# Mutating a minibinder against the Fromanvirus RDF protein

The starting design is an 89-residue minibinder that rests mainly through its fourth and fifth helices on its target, the RDF protein from Fromanvirus.

Target sequence: MKDTKQILTEALALLEADGWAQGQYEGPGGCLCSVGAVLKVIHGDPRRDANTDSFETAEAVLRAGAGIQTPVWLYNDHPERTFEEIRQMFTNAIELVSAE

Starting design: MTEAERQEFYKQLFIKHADKFAKVFADNGVDPQQLVDKDLIEGLKDDPDLREKFRATLKKALEILSKELGISKADLHDAWSAFVAALFQ

Predicted complex (target, then binder):
Amino acid sequence: MKDTKQILTEALALLEADGWAQGQYEGPGGCLCSVGAVLKVIHGDPRRDANTDSFETAEAVLRAGAGIQTPVWLYNDHPERTFEEIRQMFTNAIELVSAE
Amino acid sequence: MTEAERQEFYKQLFIKHADKFAKVFADNGVDPQQLVDKDLIEGLKDDPDLREKFRATLKKALEILSKELGISKADLHDAWSAFVAALFQ
Repeated sequence: MKDTKQILTEALALLEADGWAQGQYEGPGGCLCSVGAVLKVIHGDPRRDANTDSFETAEAVLRAGAGIQTPVWLYNDHPERTFEEIRQMFTNAIELVSAE
Repeated sequence: MTEAERQEFYKQLFIKHADKFAKVFADNGVDPQQLVDKDLIEGLKDDPDLREKFRATLKKALEILSKELGISKADLHDAWSAFVAALFQ
């Protein structure tokens, strides 16, 4: 069973390897939105129902990593969002869960 | 301008144009209450097909309303995001 740090680390690796998407869980060529990457790590399927404790915890930490009060998919889909900002959200979140 | 003042500005911008967002959503077969009801917004996580339709419809709304109102897509997205953030507080 993967912990939150492992989930976020692997999800970021998927985004870097497969590409980042907006507006959909998975796009052409296998690119993924932020939530799609997390779901793929947790469930093996980027469209899997997100109603699990592992997903809820990962999303809450990602919201903290981006400094937002909204669902992560909304942050992901901003018209001027860059992958650099997405990467920063994940790295901040990983740092938060690594802190003791 | 403080971040709180910025968020209030954007929230009010959404409220001012909420009927126009709602019209685009209704025209695309998405219940306009989906824009403003906290439980319906949270419920999108449980319905991936509706969430994808919502995301596509939001993109259309930003395109249409940006042209109609002369307001950037980023500002319109920030407007709805600020409204949503207030719902979740």

Helix 4 lies against target Y25 and W73 and forms salt bridges with target R47 and D77. Helix 5 follows the target from T70 to E80, while helix 3 brings charged side chains near target D49 and E56. All structures and binding effects here come from a computer model, with nothing measured in the laboratory. Each step mutates the parent, meaning the best design so far.

## Step 1: P48->W

Binder P48, in helix 4, rests on target Y25. What does a tryptophan do here?

Result: Computed binding goes down. W48 keeps the Y25 contact, reaches target R47 and R48, and hydrogen-bonds through its backbone to target D49. However, binder D49 loses its salt bridge with target R47, which may outweigh the added packing.

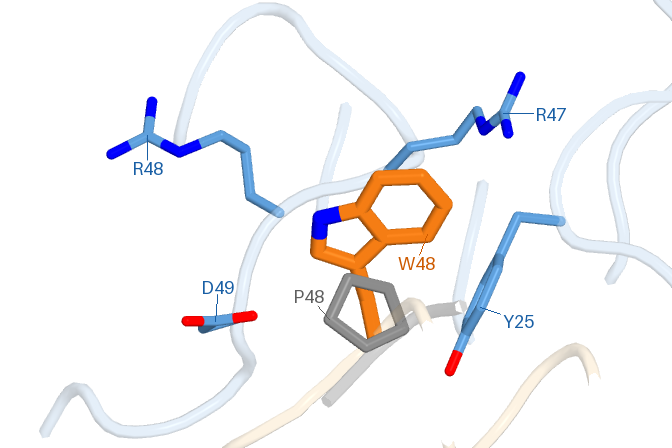
P48->W, with the old side chain gray, the new one orange, and target Y25, R47, R48 and D49 blue. Dashes in these pictures mark polar contacts in a single prediction; some don't hold up in repeat predictions, and the text doesn't count them.

## Step 2: H77->W

Binder H77, in helix 5, hydrogen-bonds to the backbone of target L74 and touches target L74, H78 and P79. How does a larger ring fare?

Result: It is predicted to destabilize the complex greatly. W77 adds contact with target D77 but loses the hydrogen bond, and binder L62, W80 and V84 each lose a contact. The bulky indole probably disturbs the surrounding fit.

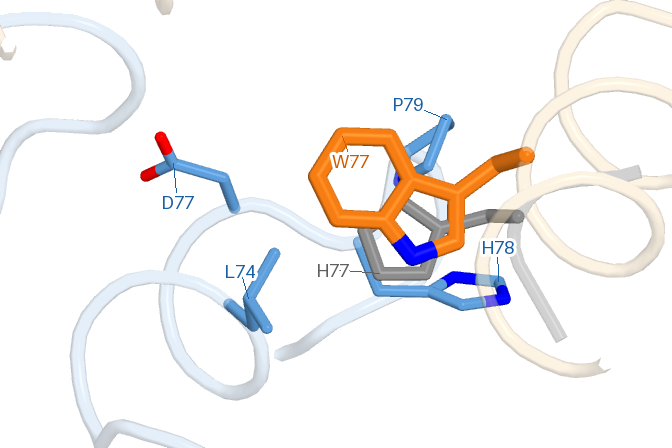
H77->W beside target L74, D77, H78 and P79.

## Step 3: K73->S

Binder K73, in helix 5, leans on target P79. Does shortening it to serine matter?

Result: Computed binding is about level, and the parent stays. Serine still touches target P79, suggesting that lysine's length and charge contribute little.

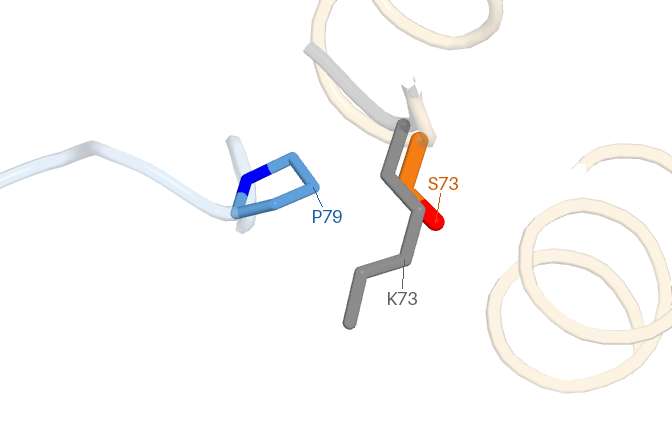
K73->S beside target P79.

## Step 4: S81->M

Binder S81, in helix 5, only grazes target T70 and L74. What happens with a long, nonpolar methionine?

Result: The calculation strongly disfavors it. M81 cannot be placed reliably, so its contacts offer no explanation, though a shortage of room is possible.

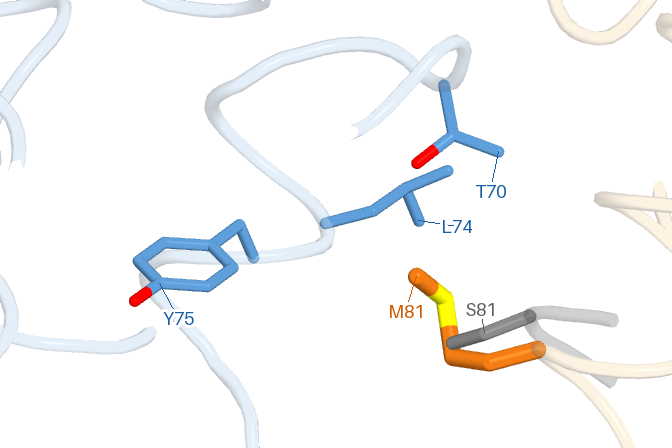
S81->M near target T70, L74 and Y75.

## Step 5: K45->G + D78->S

Binder K45, in helix 3, forms a salt bridge with target E56, and binder D78, in helix 5, hydrogen-bonds to target H78. What if both become small and neutral?

Result: Computed binding goes up, and this design becomes the parent. G45 trades the salt bridge for a hydrogen bond between its backbone and that of target A50, while S78 keeps the bond to target H78. Binder P48 gains contact with target R47, and the backbone of binder A74 bonds to target H78. A closer backbone approach may be responsible, but neither mutation can be credited alone.

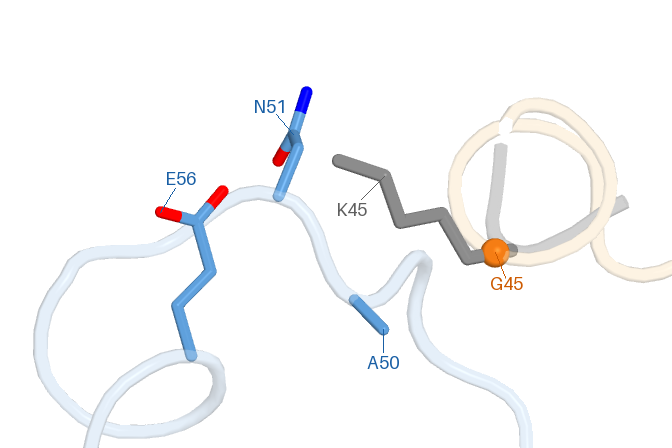
K45->G near target A50, N51 and E56.

## Step 6: W80->Y

Binder W80, in helix 5, sits against target W73 and L74. How does tyrosine compare?

Result: Tyrosine outperforms tryptophan in silico and is carried forward. Y80 retains only the contact with target L74. The contacts do not explain the gain, although a smaller ring may fit more easily.

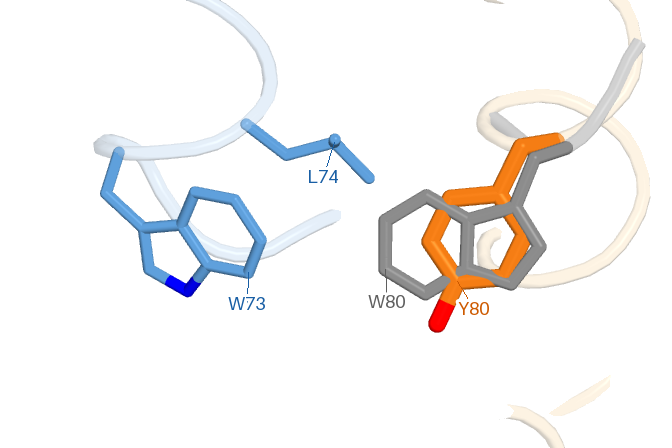
W80->Y beside target W73 and L74.

## Step 7: S78->H + V84->F

In helix 5, binder S78 hydrogen-bonds to target H78, and binder V84 touches target T70 and L74. What follows when both acquire rings?

Result: The pair is expected to hurt binding. Histidine preserves the hydrogen bond, and F84 touches target P71 and L74. Binder E52 gains contacts, but binder L44 leaves target W73, and the backbone bonds from binder G45 and P48 disappear. Added bulk at either site may shift the binder.

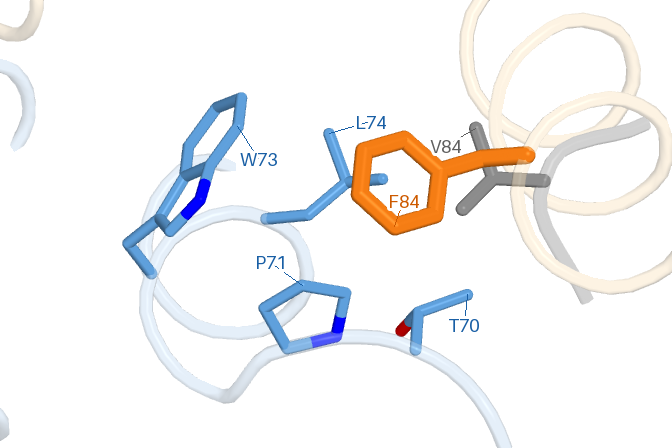
V84->F among target T70, P71, W73 and L74.

## Step 8: S81->V

Binder S81 has only glancing contact with target T70 and L74. What about a compact, branched valine?

Result: Valine underperforms in silico. It packs against target L74, and binder Q89 gains a hydrogen bond to target Q69, but binder H77 loses its packing with L74. Taken with methionine, this suggests that larger nonpolar groups suit position 81 poorly.

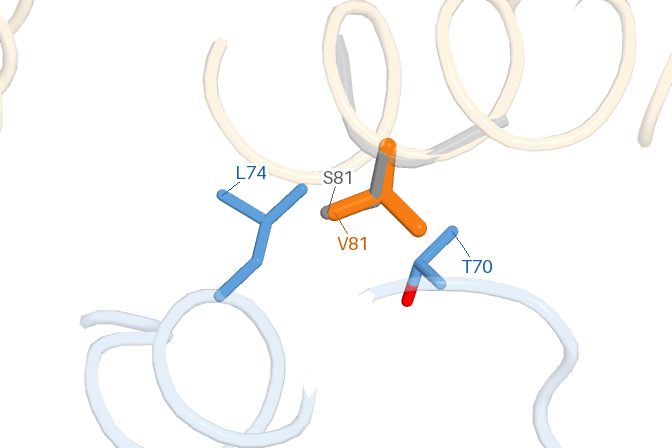
S81->V beside target T70 and L74.

## Step 9: H77->Q

Binder H77 now touches target L74, D77, H78 and P79, besides bonding to the L74 backbone. What does a flexible, polar glutamine do?

Result: Computed binding falls. Q77 keeps the hydrogen bond but no longer packs against target L74 or D77, so the ring's flat surface probably matters too.

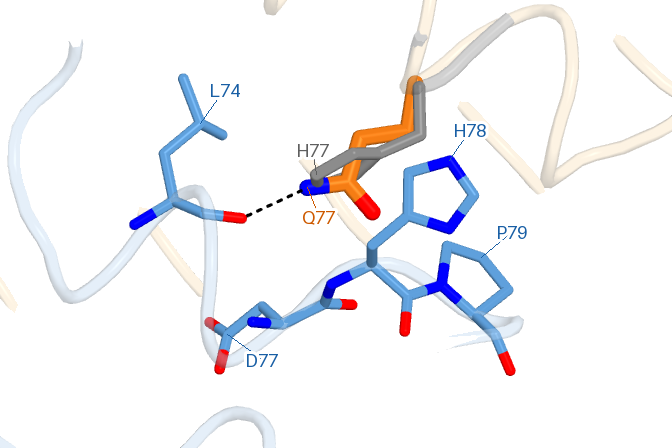
H77->Q beside target L74, D77, H78 and P79.

## Step 10: R55->Y

Binder R55, in helix 4, lies along target G23, Q24 and W73 and forms a salt bridge with target D77. How does tyrosine fare?

Result: Computed binding drops sharply. Y55 still meets target G23 and W73 but loses Q24 and the salt bridge. A rigid, neutral ring apparently replaces neither arginine's charge nor its shape.

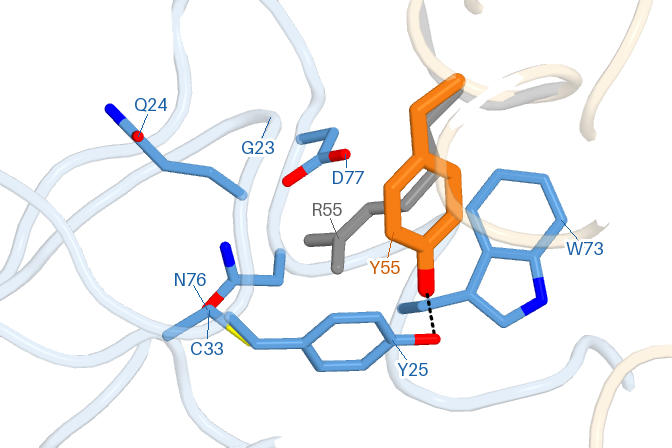
R55->Y among target G23, Q24, W73 and D77.

## Step 11: A74->P

Binder A74, in helix 5, touches target E80 and bonds through its backbone to target H78. What is the effect of proline?

Result: The calculation has no clear preference, so alanine stays. P74 keeps both interactions and adds target P79, a gain perhaps offset by contacts lost at binder P48 and H77.

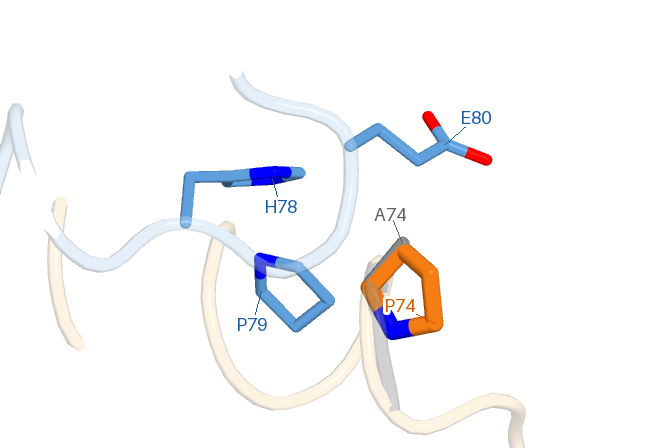
A74->P beside target H78, P79 and E80.

## Step 12: R55->M

Binder R55 pairs with target D77 while touching target G23, Q24 and W73. What happens with a flexible, uncharged methionine?

Result: The mutation is predicted to destabilize the complex. M55 keeps all three packing partners but cannot form the salt bridge, which points to a role for the charge.

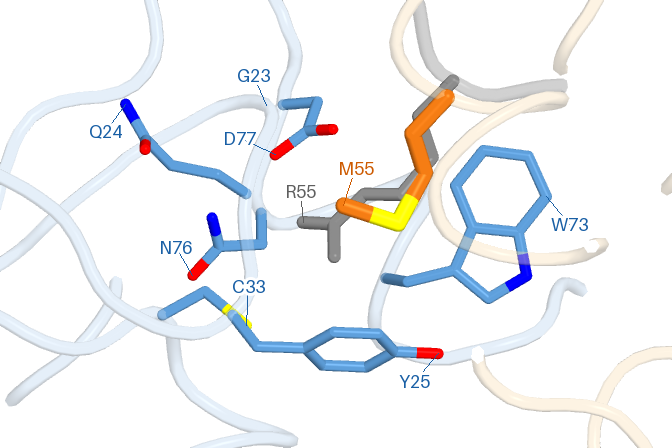
R55->M among target G23, Q24, W73 and D77.

## Step 13: F88->M

Binder F88, in helix 5, rests on target P71. Does exchanging its ring for methionine matter?

Result: Computed binding hardly moves, and phenylalanine is retained. M88 touches target Q69 as well as P71, so either nonpolar side chain seems adequate.

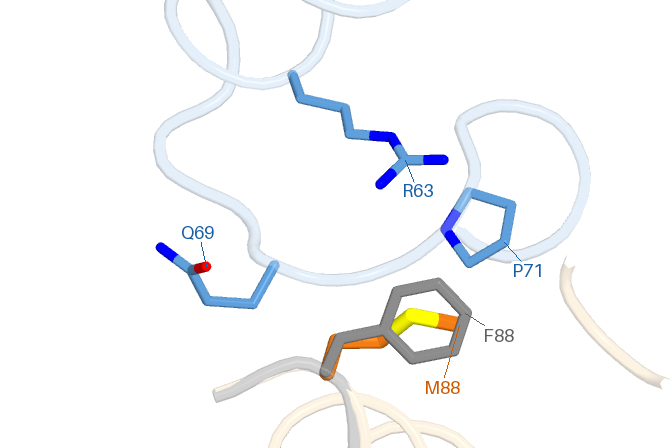
F88->M near target R63, Q69 and P71.

## Step 14: R51->N

Binder R51, in helix 4, both touches and hydrogen-bonds to target Y25. How does a shorter, neutral asparagine compare?

Result: The calculation favors it, and it joins the parent. Binder N51 keeps both interactions. Neighboring binder E52 gains packing with target Q24 and Y25 and a bond to the Y25 backbone, although binder P48 and L58 each lose an interaction. The shorter side chain may let E52 settle closer.

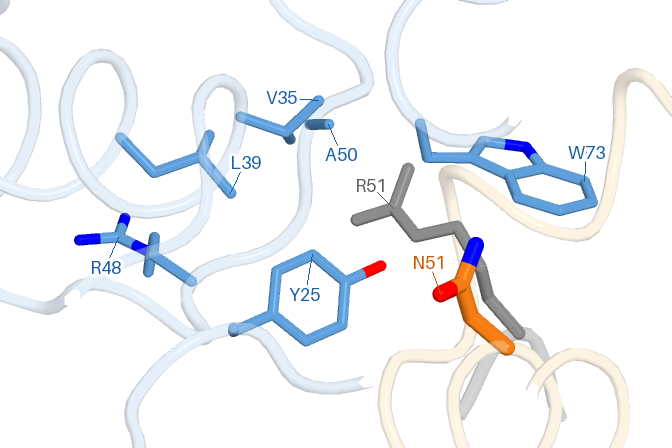
R51->N near target Y25, R48, A50 and W73.

## Step 15: D46->A

Binder D46, in helix 3, touches target N51 and sits near target D49, another negative charge. What does alanine change?

Result: Predicted binding is much the same, and the parent stands. A46 only brushes target D49. Relief from repulsion may be balanced by the lost packing.

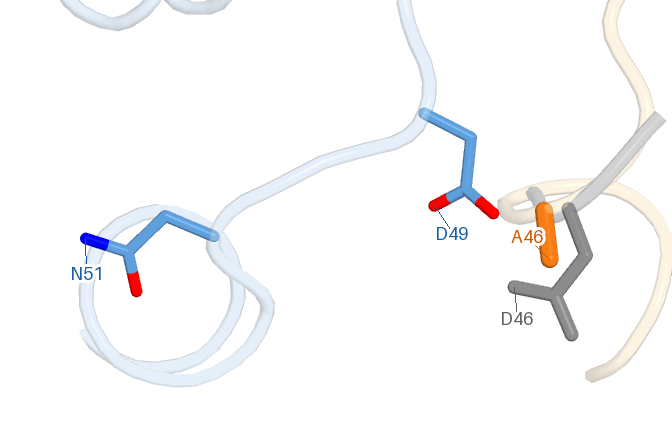
D46->A beside target D49 and N51.

## Step 16: G45->P + H77->Y

Binder G45 shares a backbone hydrogen bond with target A50. Binder H77 bonds to the target L74 backbone and touches target L74, D77, H78 and P79. What do proline and tyrosine do together?

Result: They roughly match the parent in silico and are not kept. Y77 preserves histidine's contacts, while P45 exchanges target A50 for a backbone bond to target Y25 and packing against target W73. Binder E42 gains a salt bridge with target R63, and binder D46 bonds to the backbone of target N51. Both mutations may be neutral, or their effects may cancel.

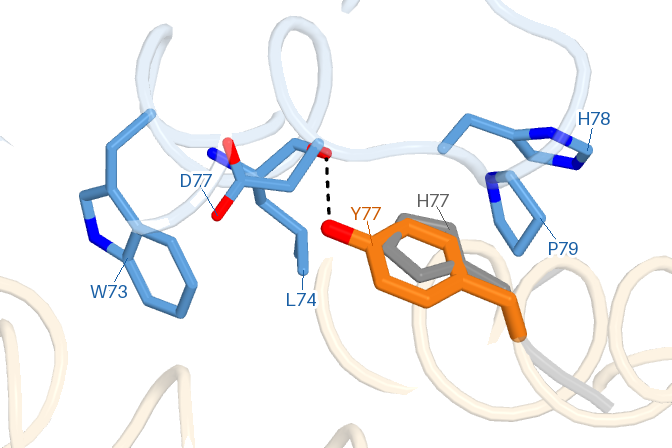
H77->Y beside target W73, L74, D77, H78 and P79.

## The final design

The best design carries K45->G + R51->N + D78->S + W80->Y, and its computed binding is far better than that of the starting design.

Final sequence: MTEAERQEFYKQLFIKHADKFAKVFADNGVDPQQLVDKDLIEGLGDDPDLNEKFRATLKKALEILSKELGISKADLHSAYSAFVAALFQ

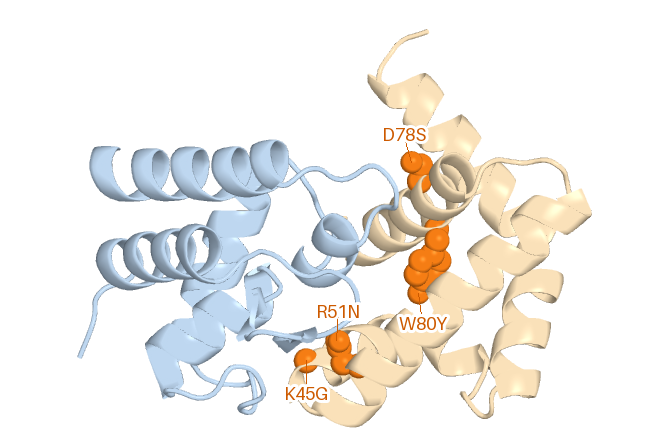
The final complex, with the target pale blue, the binder pale orange, and side chains that differ from the start as orange spheres.

## What does this target want from a binder?

On helix 4, the predictions favor arginine at binder position 55, combining a salt bridge to target D77 with packing against target G23, Q24 and W73. They prefer a short, polar asparagine at binder 51 beside target Y25, in an arrangement where binder D49 and E52 pair with target R47.

On helix 5, they favor a ring at binder 77 that both packs and bonds to the target L74 backbone, as histidine does. Tyrosine is preferred to tryptophan at binder 80, and a small serine suits 81. Glycine at binder 45 and serine at 78 are favored as a pair, while binder positions 46, 73, 74 and 88 tolerate the substitutions tried.

In the binder, the predictions argue against tryptophan at 48 or 77, glutamine at 77, uncharged replacements at 55, larger nonpolar groups at 81, and enlarging 78 and 84 together. Extra contact at one position is not expected to help reliably when it costs established interactions elsewhere.